A Nanobody Against the Enamine Deaminase RidA

A histidine, able both to form hydrogen bonds and to offer a flat ring to its neighbours, marked the binding site studied here on the enamine deaminase RidA. It sat on one of two helical stretches that, with an adjoining loop, faced a nanobody of 124 residues. All structures and outcomes below were computed predictions, and none was tested by experiment.

Target sequence: MSIKFCNPKNVPMPAAGYSNLAIIPANRRLLVLAGQIGNIMNGDILDGIEAQYHQALDNINSIVLSEGGTFKDVARITIFLTEKPDNALIKKSNKHYFSEQPPAMSWIYVSELFRPDVKVEIEAIAAVN

Starting nanobody sequence: DVQLVESGGGLVHPGGSLRLSCAASGRTFSDYSMGWFRQAPGKDREFVAAINSIGVAKYYADSVQGRFTISRDNDKNSVYLQMNSLKPEDTAVYYCAAALTSRLLVKQSEYNYWGRGTQVTVSS

Predicted complex (target, then binder):
């Protein structure tokens, strides 16, 4: 059974493109991912926060694929950013990876990440067979 | 499958600019990641720039960073390379390349479709 994403009617509707609740079926393996940054296979961090955001999602997707899942198996992401990105480009990246039922999420601005050139970091929890 | 045709090459003086275009034909250009490679006489083909399928992620070889800009227009099934501050070392045949993936790709071996190339010559 897949993860059920829903917005319970007893709470306010989501303020953006996330789900209020992700329900993981019993007997699934939890994947607890380290925070992903906007780096590619050679280790270089991409220029610009929007490119880093997309690449971090791509890295999450790659980790989940390595365990036989897809991005539909990502229950939750937590997004840390050091500056405000272009919303239109973020929505474009989200549309690329999120199905019609997006994961649960938190969107958090921080003063710094571990290096000045790291503008975004994304933690994820996924559940696969 | 996709077929790729490059254009916009030519002769230019050092410090000048050129804009290369790559027209794609075939199904669903927006599903392809795109790259530019170049090959100078007597040298191996080398990576120049890459752009992912939706145009949000871009990556450049160190030798062109800050001078070249890759972009795409999925409505026109085209990818572009704007080349500024050209140097004699940029003289090469430039190839457009494509792969059926959304991922940003930087290795030549990851690309399945190639154009015929367009000559760029930077000379006094």
């Amino acid at each position: 059974m897949s993860i059920k994403f829903c917005n319970p009617k007893n709470v306010p509707m989501p303020a953006a493109g996330y789900s209020n609740l992700a329900i993981i079926p019993a007997n699934r393996r939890l994947l607890v991912l380290a925070g992903q940054i906007g780096n590619i296979m050679n280790g270089d961090i991409l220029d610009g926060i929007e490119a880093q955001y997309h690449q971090a999602l791509d890295n999450i997707n790659s980790i989940v694929l390595s365990e036989g899942g897809t991005f539909k198996d990502v229950a939750r992401i937590t997004i840390f950013l050091t500056e405000k990105p272009d919303n239109a480009l973020i929505k474009k990246s989200n549309k690329h990876y999120f199905s019609e039922q997006p994961p649960a999420m938190s969107w958090i601005y921080v003063s710094e990440l571990f290096r000045p050139d790291v503008k975004v970091e994304i933690e994820a929890i996924a559940a696969v067979n | 499958d996709v077929q790729l045709v490059e254009s916009g090459g030519g002769l230019v003086h050092p410090g000048g600019s050129l804009r290369l275009s790559c027209a794609a034909s075939g199904r669903t250009f927006s599903d392809y990641s795109m790259g530019w490679f170049r090959q100078a006489p007597g040298k191996d083909r080398e990576f120049v720039a890459a752009i992912n399928s939706i145009g949000v992620a871009k990556y450049y070889a160190d030798s062109v960073q800050g001078r070249f800009t890759i972009s795409r227009d999925n409505d026109k099934n085209s990818v572009y390379l704007q080349m500024n501050s050209l140097k004699p070392e940029d003289t090469a045949v430039y190839y457009c390349a494509a792969a059926l993936t959304s991922r940003l790709l930087v290795k030549q071996s990851e690309y399945n479709y190639w154009g015929r190339g367009t000559q760029v010559t930077v000379s006094s």

Residues were numbered sequentially along each chain, without an antibody numbering scheme. The binder met the target through two loops, CDR2 and CDR3, and three CDR2 residues converged on that histidine, the target's His54. Each mutant was made from the best design so far, called the reference, and compared with it. The first reference was the starting nanobody.

(1) The first mutant changed Ile54 to Val and Tyr59 to Phe in CDR2, and Ser102 to Asn in CDR3. Ile54 had rested against the target's His54, Lys92 and His96, with a backbone hydrogen bond to Lys92. Tyr59 had covered the target's loop residues Ile40, Asp44 and Leu46 and hydrogen-bonded to Asn42 and Asp44, while Ser102 had bonded to the target's His96. The mutant ranked far lower and was dropped. It could not be placed reliably on the target. Losing the tyrosine hydroxyl was a plausible cause, but the three replacements could not be separated.

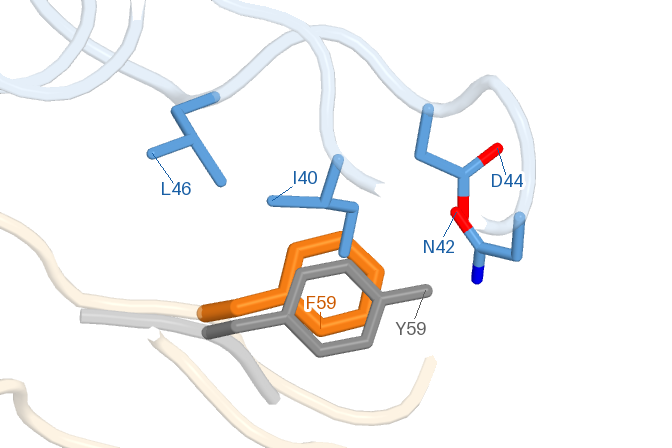
Tyr59 to Phe beside the target's Ile40, Asn42, Asp44 and Leu46, with the old side chain gray, the new one orange and target residues blue. Here and below, any dashes link polar atoms that lie close in one sampled model; the description keeps to bonds found in a majority of the models.

(2) Next came Asn52 to Arg, at a CDR2 position that had formed a hydrogen bond with the target's His54. This replacement was predicted to be very harmful, and the reference stood. No dependable binding arrangement emerged. A long, charged arginine probably could not fit where a compact amide had met the histidine.

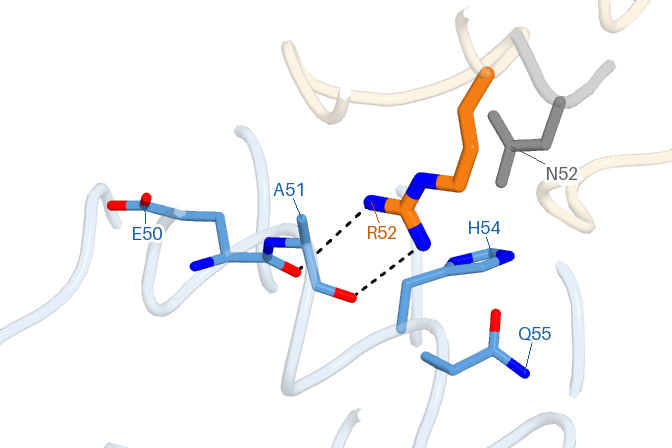
Asn52 to Arg near the target's Glu50, Ala51, His54 and Gln55.

(3) Three CDR3 replacements were combined: Ser102 to Tyr, Arg103 to Ser and Val106 to Ile. On the target, Ser102 had touched and hydrogen-bonded to His96, Arg103 had formed a salt bridge with Asp58, and Val106 had only grazed Ile40. The mutant ranked lower and was not kept. Tyr102 still leaned on His96 but lacked the hydrogen bond, Ser103 traded the salt bridge for a hydrogen bond to Asp58, and Ile106 reached both Ile40 and Asn42. The polar losses may have outweighed the added packing.

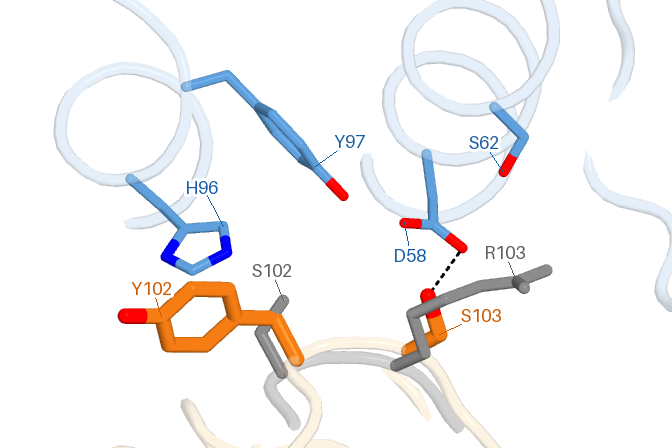
Ser102 to Tyr and Arg103 to Ser with the target's Asp58, Ser62, His96 and Tyr97.

(4) This mutant repeated Arg103 to Ser and Val106 to Ile, now with Val56 to Ile in CDR2. Val56 had lain against the target's Glu50 and His54, while Arg103 had paired with Asp58 and Val106 had brushed Ile40. The combination ranked higher, and all three replacements passed into the new reference. Ile56 kept His54, left Glu50 and reached Leu89 and Lys92 on the other helix. Ser103 again bonded to Asp58, and Ile106 again met Ile40 and Asn42. Since the previous mutant shared those two replacements, the difference lay in gaining Ile56, keeping Ser102, or both. Isoleucine's extra carbon plausibly helped it span the two helices.

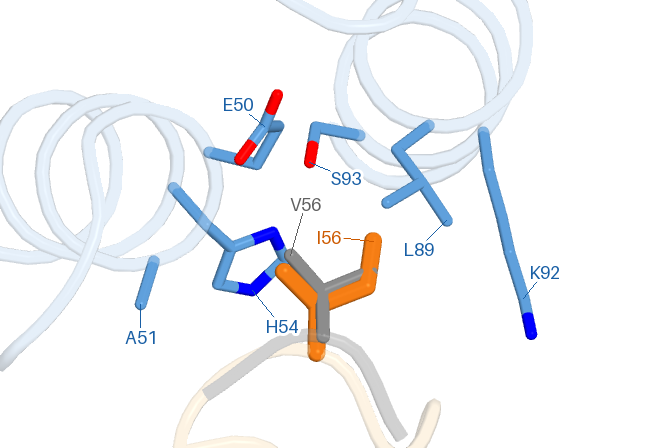
Val56 to Ile among the target's Glu50, His54, Leu89 and Lys92.

(5) Leu104 to Arg altered a CDR3 side chain that had nestled against the target's Leu46. The mutant ranked far below the reference and was discarded. Its position on the target was uncertain. Leucine against leucine was a simple hydrophobic contact, and arginine likely matched it poorly in both shape and charge.

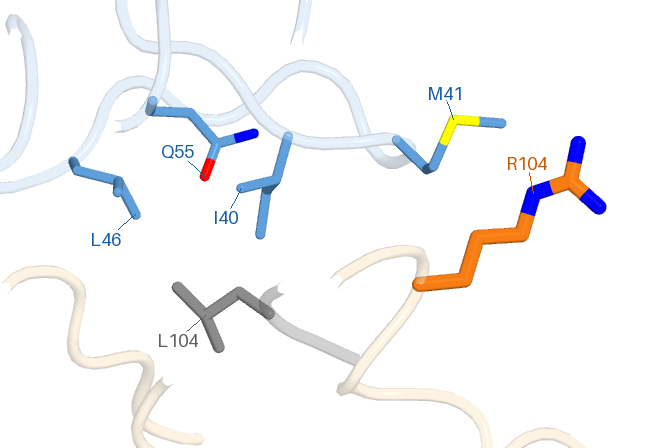
Leu104 to Arg, overlaid on the reference pose, near the target's Ile40, Met41, Leu46 and Gln55.

(6) Ser103 to Tyr revisited the CDR3 position where serine had hydrogen-bonded to the target's Asp58. The replacement was predicted to be helpful, and this mutant became the reference. Tyr103 lay against Asp58 and formed hydrogen bonds to the side chains of Asn61 and Ser62 and the backbone of Asp58 and Ser62. Elsewhere, the binder's Ile56 lost contact with the target's His54, now resting on Glu50, Leu89 and Lys92. Tyrosine seemed to suit this polar helix because its ring supplied surface and carried a hydroxyl to partners beyond the reach of serine.

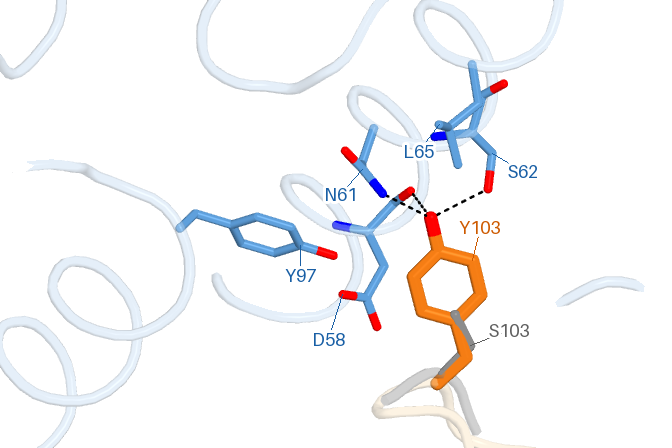
Ser103 to Tyr alongside the target's Asp58, Asn61, Ser62, Leu65 and Tyr97.

(7) Leu104 to Phe put an aromatic ring in place of the CDR3 leucine that touched the target's Leu46. The prediction was that this was very harmful, so leucine stayed. The complex had no trustworthy geometry. With arginine also disfavoured here, hydrophobicity alone appeared insufficient, and the space probably called for something of leucine's size and shape.

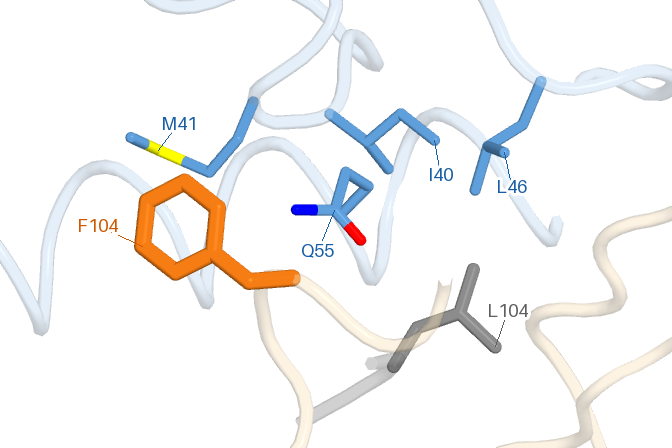
Leu104 to Phe, overlaid on the reference pose, with the target's Ile40, Met41, Leu46 and Gln55.

(8) Within CDR2, the next mutant changed Ser53 to Gly, Ile56 to Leu and Tyr59 to Met. Ser53 had scarcely met the target's His96, Ile56 had contacted Glu50, Leu89 and Lys92, and Tyr59 had both covered and hydrogen-bonded to the target's loop. It ranked much lower and was set aside. No clear binding mode was found. Methionine lacked tyrosine's ring and hydroxyl, leucine branched differently from isoleucine, and glycine could have loosened CDR2, so any of them might have contributed.

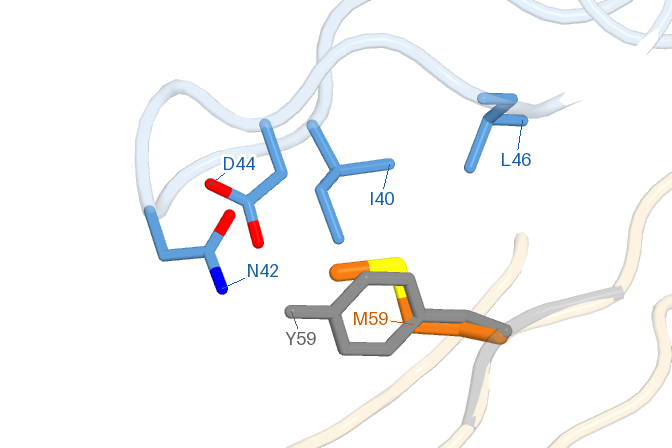
Tyr59 to Met, overlaid on the reference pose, beside the target's Ile40, Asn42, Asp44 and Leu46.

(9) Ile54 to Glu introduced a negative charge where the CDR2 isoleucine had pressed on the target's His54 and Lys92 and shared a backbone hydrogen bond with Lys92. The ranking fell sharply, leaving the reference unchanged. The mutant could not be docked with confidence. Although glutamate might have paired with lysine, this position more likely needed a nonpolar surface against the histidine ring and the lysine's carbon chain.

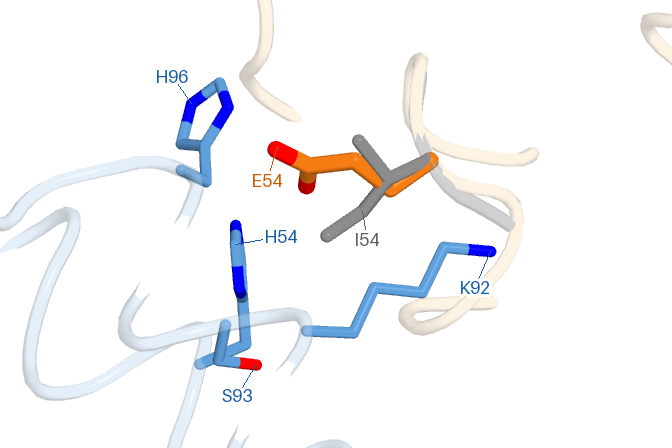
Ile54 to Glu, overlaid on the reference pose, near the target's His54, Lys92, Ser93 and His96.

(10) Ile54 to Leu, Ile56 to Val and Tyr59 to Phe were each chemically conservative CDR2 replacements. On the target, Ile54 had touched His54 and Lys92, Ile56 had bridged the helices, and Tyr59 had bonded to Asn42 and Asp44. Together they were predicted to be highly harmful, and none was retained. The placement of the binder was unreliable. As in the first mutant, Phe59 came with a replacement at position 54, so the missing hydroxyl remained a suspect without being isolated.

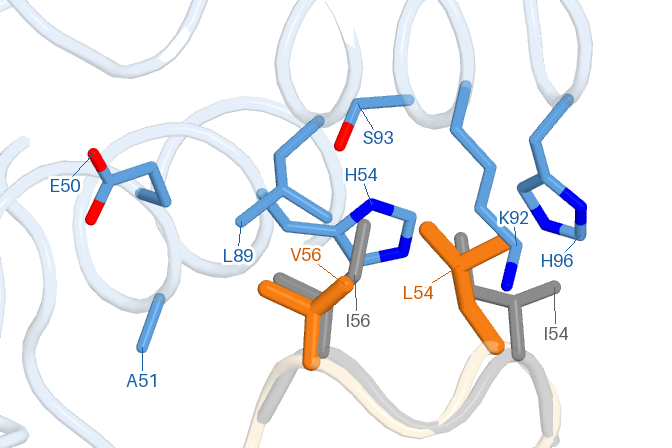
Ile54 to Leu and Ile56 to Val, overlaid on the reference pose, among the target's Glu50, His54, Leu89, Lys92 and His96.

(11) Ile56 to Val in CDR2 was combined with Leu100 to Arg and Tyr103 to Arg in CDR3. Ile56 had met the target's Glu50, Leu89 and Lys92, Leu100 had made no lasting contact, and Tyr103 had bonded to Asp58, Asn61 and Ser62. This mutant ranked far lower and went no further. Val56 touched His54 and Lys92 but missed Glu50 and Leu89. Arg103 lay against Asp58, formed a salt bridge with it and bonded to Ser62, but lost Asn61 and the backbone bonds. These losses may have mattered. Arg100 also made no lasting contact, so the contacts could not explain any effect it had.

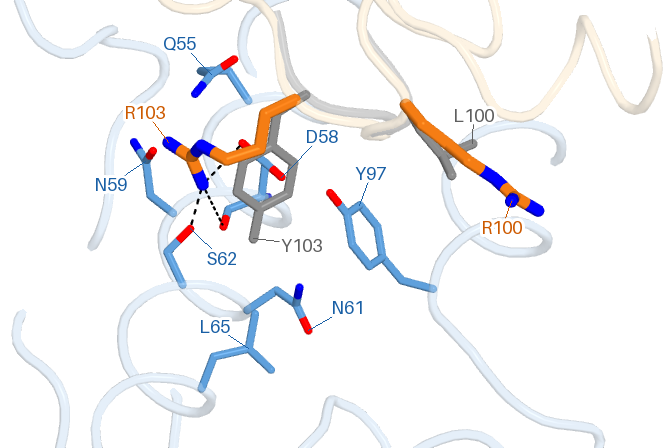
Tyr103 to Arg and Leu100 to Arg with the target's Gln55, Asp58, Asn61 and Ser62.

(12) Another mutant carried Ile56 to Phe and Lys58 to Trp in CDR2, with Ile106 to Leu in CDR3. Ile56 had sat against the target's Glu50, Leu89 and Lys92, Lys58 had only skimmed Leu46, and Ile106 had rested on Ile40 and Asn42. The set was predicted to be strongly harmful and was rejected. No convincing complex resulted. Two large rings may have crowded the CDR2 face, though the reshaped side chain at 106 could also have contributed.

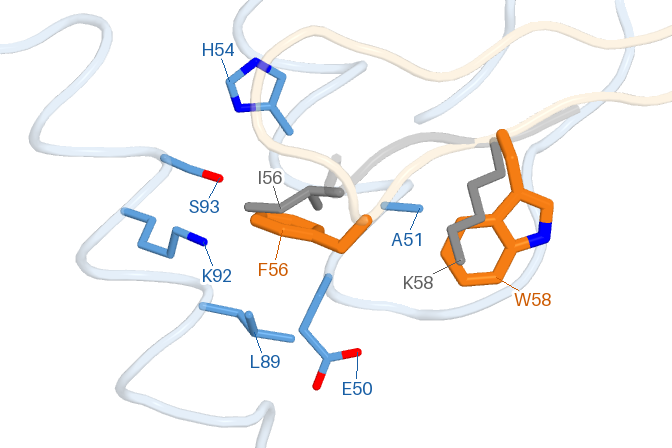
Ile56 to Phe and Lys58 to Trp near the target's Glu50, His54, Leu89 and Lys92.

(13) Tyr103 to Lys placed a positive charge where the CDR3 tyrosine had engaged the target's Asp58, Asn61 and Ser62. The lysine mutant ranked lower, and tyrosine remained. Lys103 formed a salt bridge with Asp58 and a hydrogen bond with Ser62, while the binder's Ile56 regained the target's His54. The packing on Asp58, the bond to Asn61 and the backbone bonds were gone. A flexible charged chain apparently offered this helix less than a rigid ring with a hydroxyl.

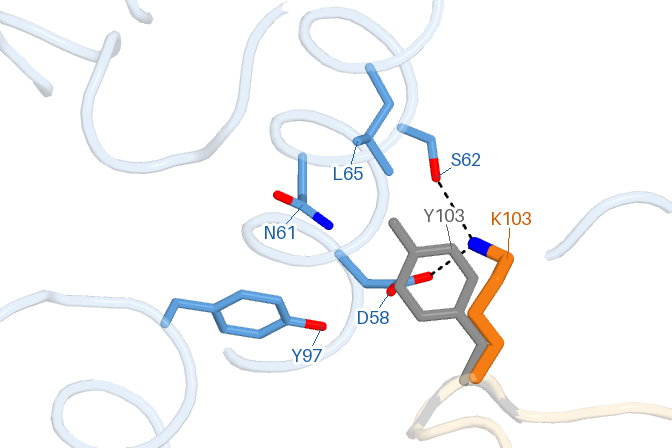
Tyr103 to Lys alongside the target's Asp58, Asn61, Ser62, Leu65 and Tyr97.

(14) Ile106 to Glu changed the CDR3 residue that had leaned on the target's Ile40 and Asn42. It was predicted to be very harmful and was not adopted. The binder's orientation could not be established. Valine and isoleucine had both been accommodated here, which suggested that a carboxylate was a poor neighbour for the nonpolar Ile40.

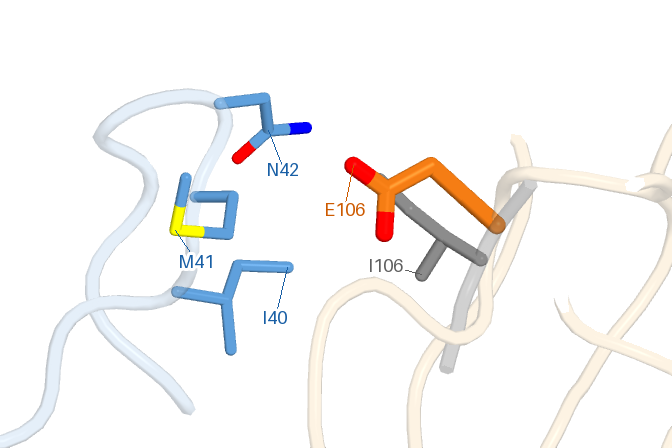
Ile106 to Glu, overlaid on the reference pose, beside the target's Ile40, Met41 and Asn42.

(15) Ala57 to His enlarged a CDR2 residue that had made only glancing contact with the target's Leu46 and Ala51. The mutant ranked far lower, and alanine was kept. No well-defined complex was obtained. The light contacts did little to explain this, although a space adequate for a methyl group may have been too tight for a ring.

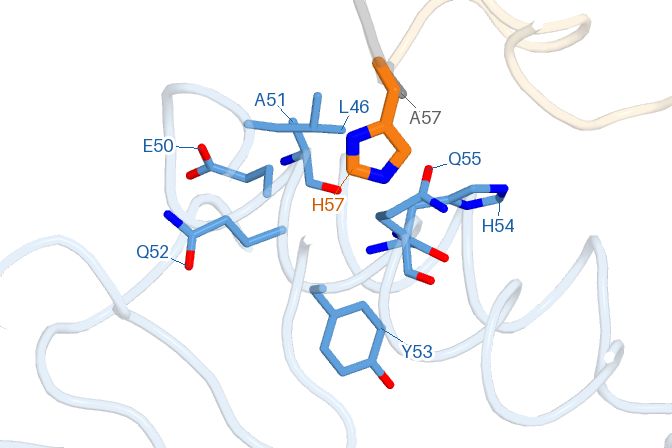
Ala57 to His, overlaid on the reference pose, near the target's Leu46, Glu50, Ala51, His54 and Gln55.

The best design overall was the sixth mutant, which differed from the start by Val56 to Ile, Arg103 to Tyr and Val106 to Ile. It ranked far higher than the starting nanobody, and its interface was predicted with confidence.

Final nanobody sequence: DVQLVESGGGLVHPGGSLRLSCAASGRTFSDYSMGWFRQAPGKDREFVAAINSIGIAKYYADSVQGRFTISRDNDKNSVYLQMNSLKPEDTAVYYCAAALTSYLLIKQSEYNYWGRGTQVTVSS

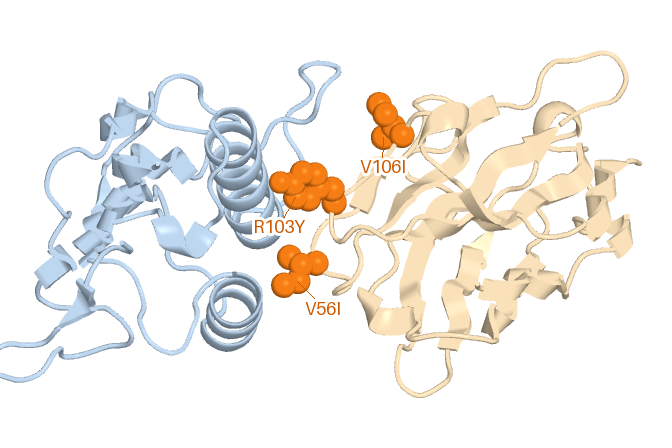
The whole final complex, with the target pale blue, the binder pale orange and the side chains that differ from the start as orange spheres.

Against the target's helices, the predictions favoured branched nonpolar side chains in CDR2: the binder's Ile54 on His54 and Lys92, and its Ile56 on Glu50, Leu89 and Lys92. In CDR3 they favoured tyrosine at 103, which reached the target's Asp58, Asn61 and Ser62 and outranked both serine and lysine. A small hydrogen-bonding Ser102 faced the target's His96, although it was never varied alone.

Against the target's loop, the favoured design presented Leu104 to Leu46, Ile106 to Ile40 and Asn42, and Tyr59 as both a packing surface and a hydrogen-bond partner for Asn42 and Asp44. Every mutant lacking Tyr59 ranked far lower, but each carried other replacements too. The clearest things to avoid in the binder, each predicted to be very harmful on its own, were charge at the nonpolar positions 54, 104 and 106, and larger side chains such as Arg at 52, His at 57 and Phe at 104.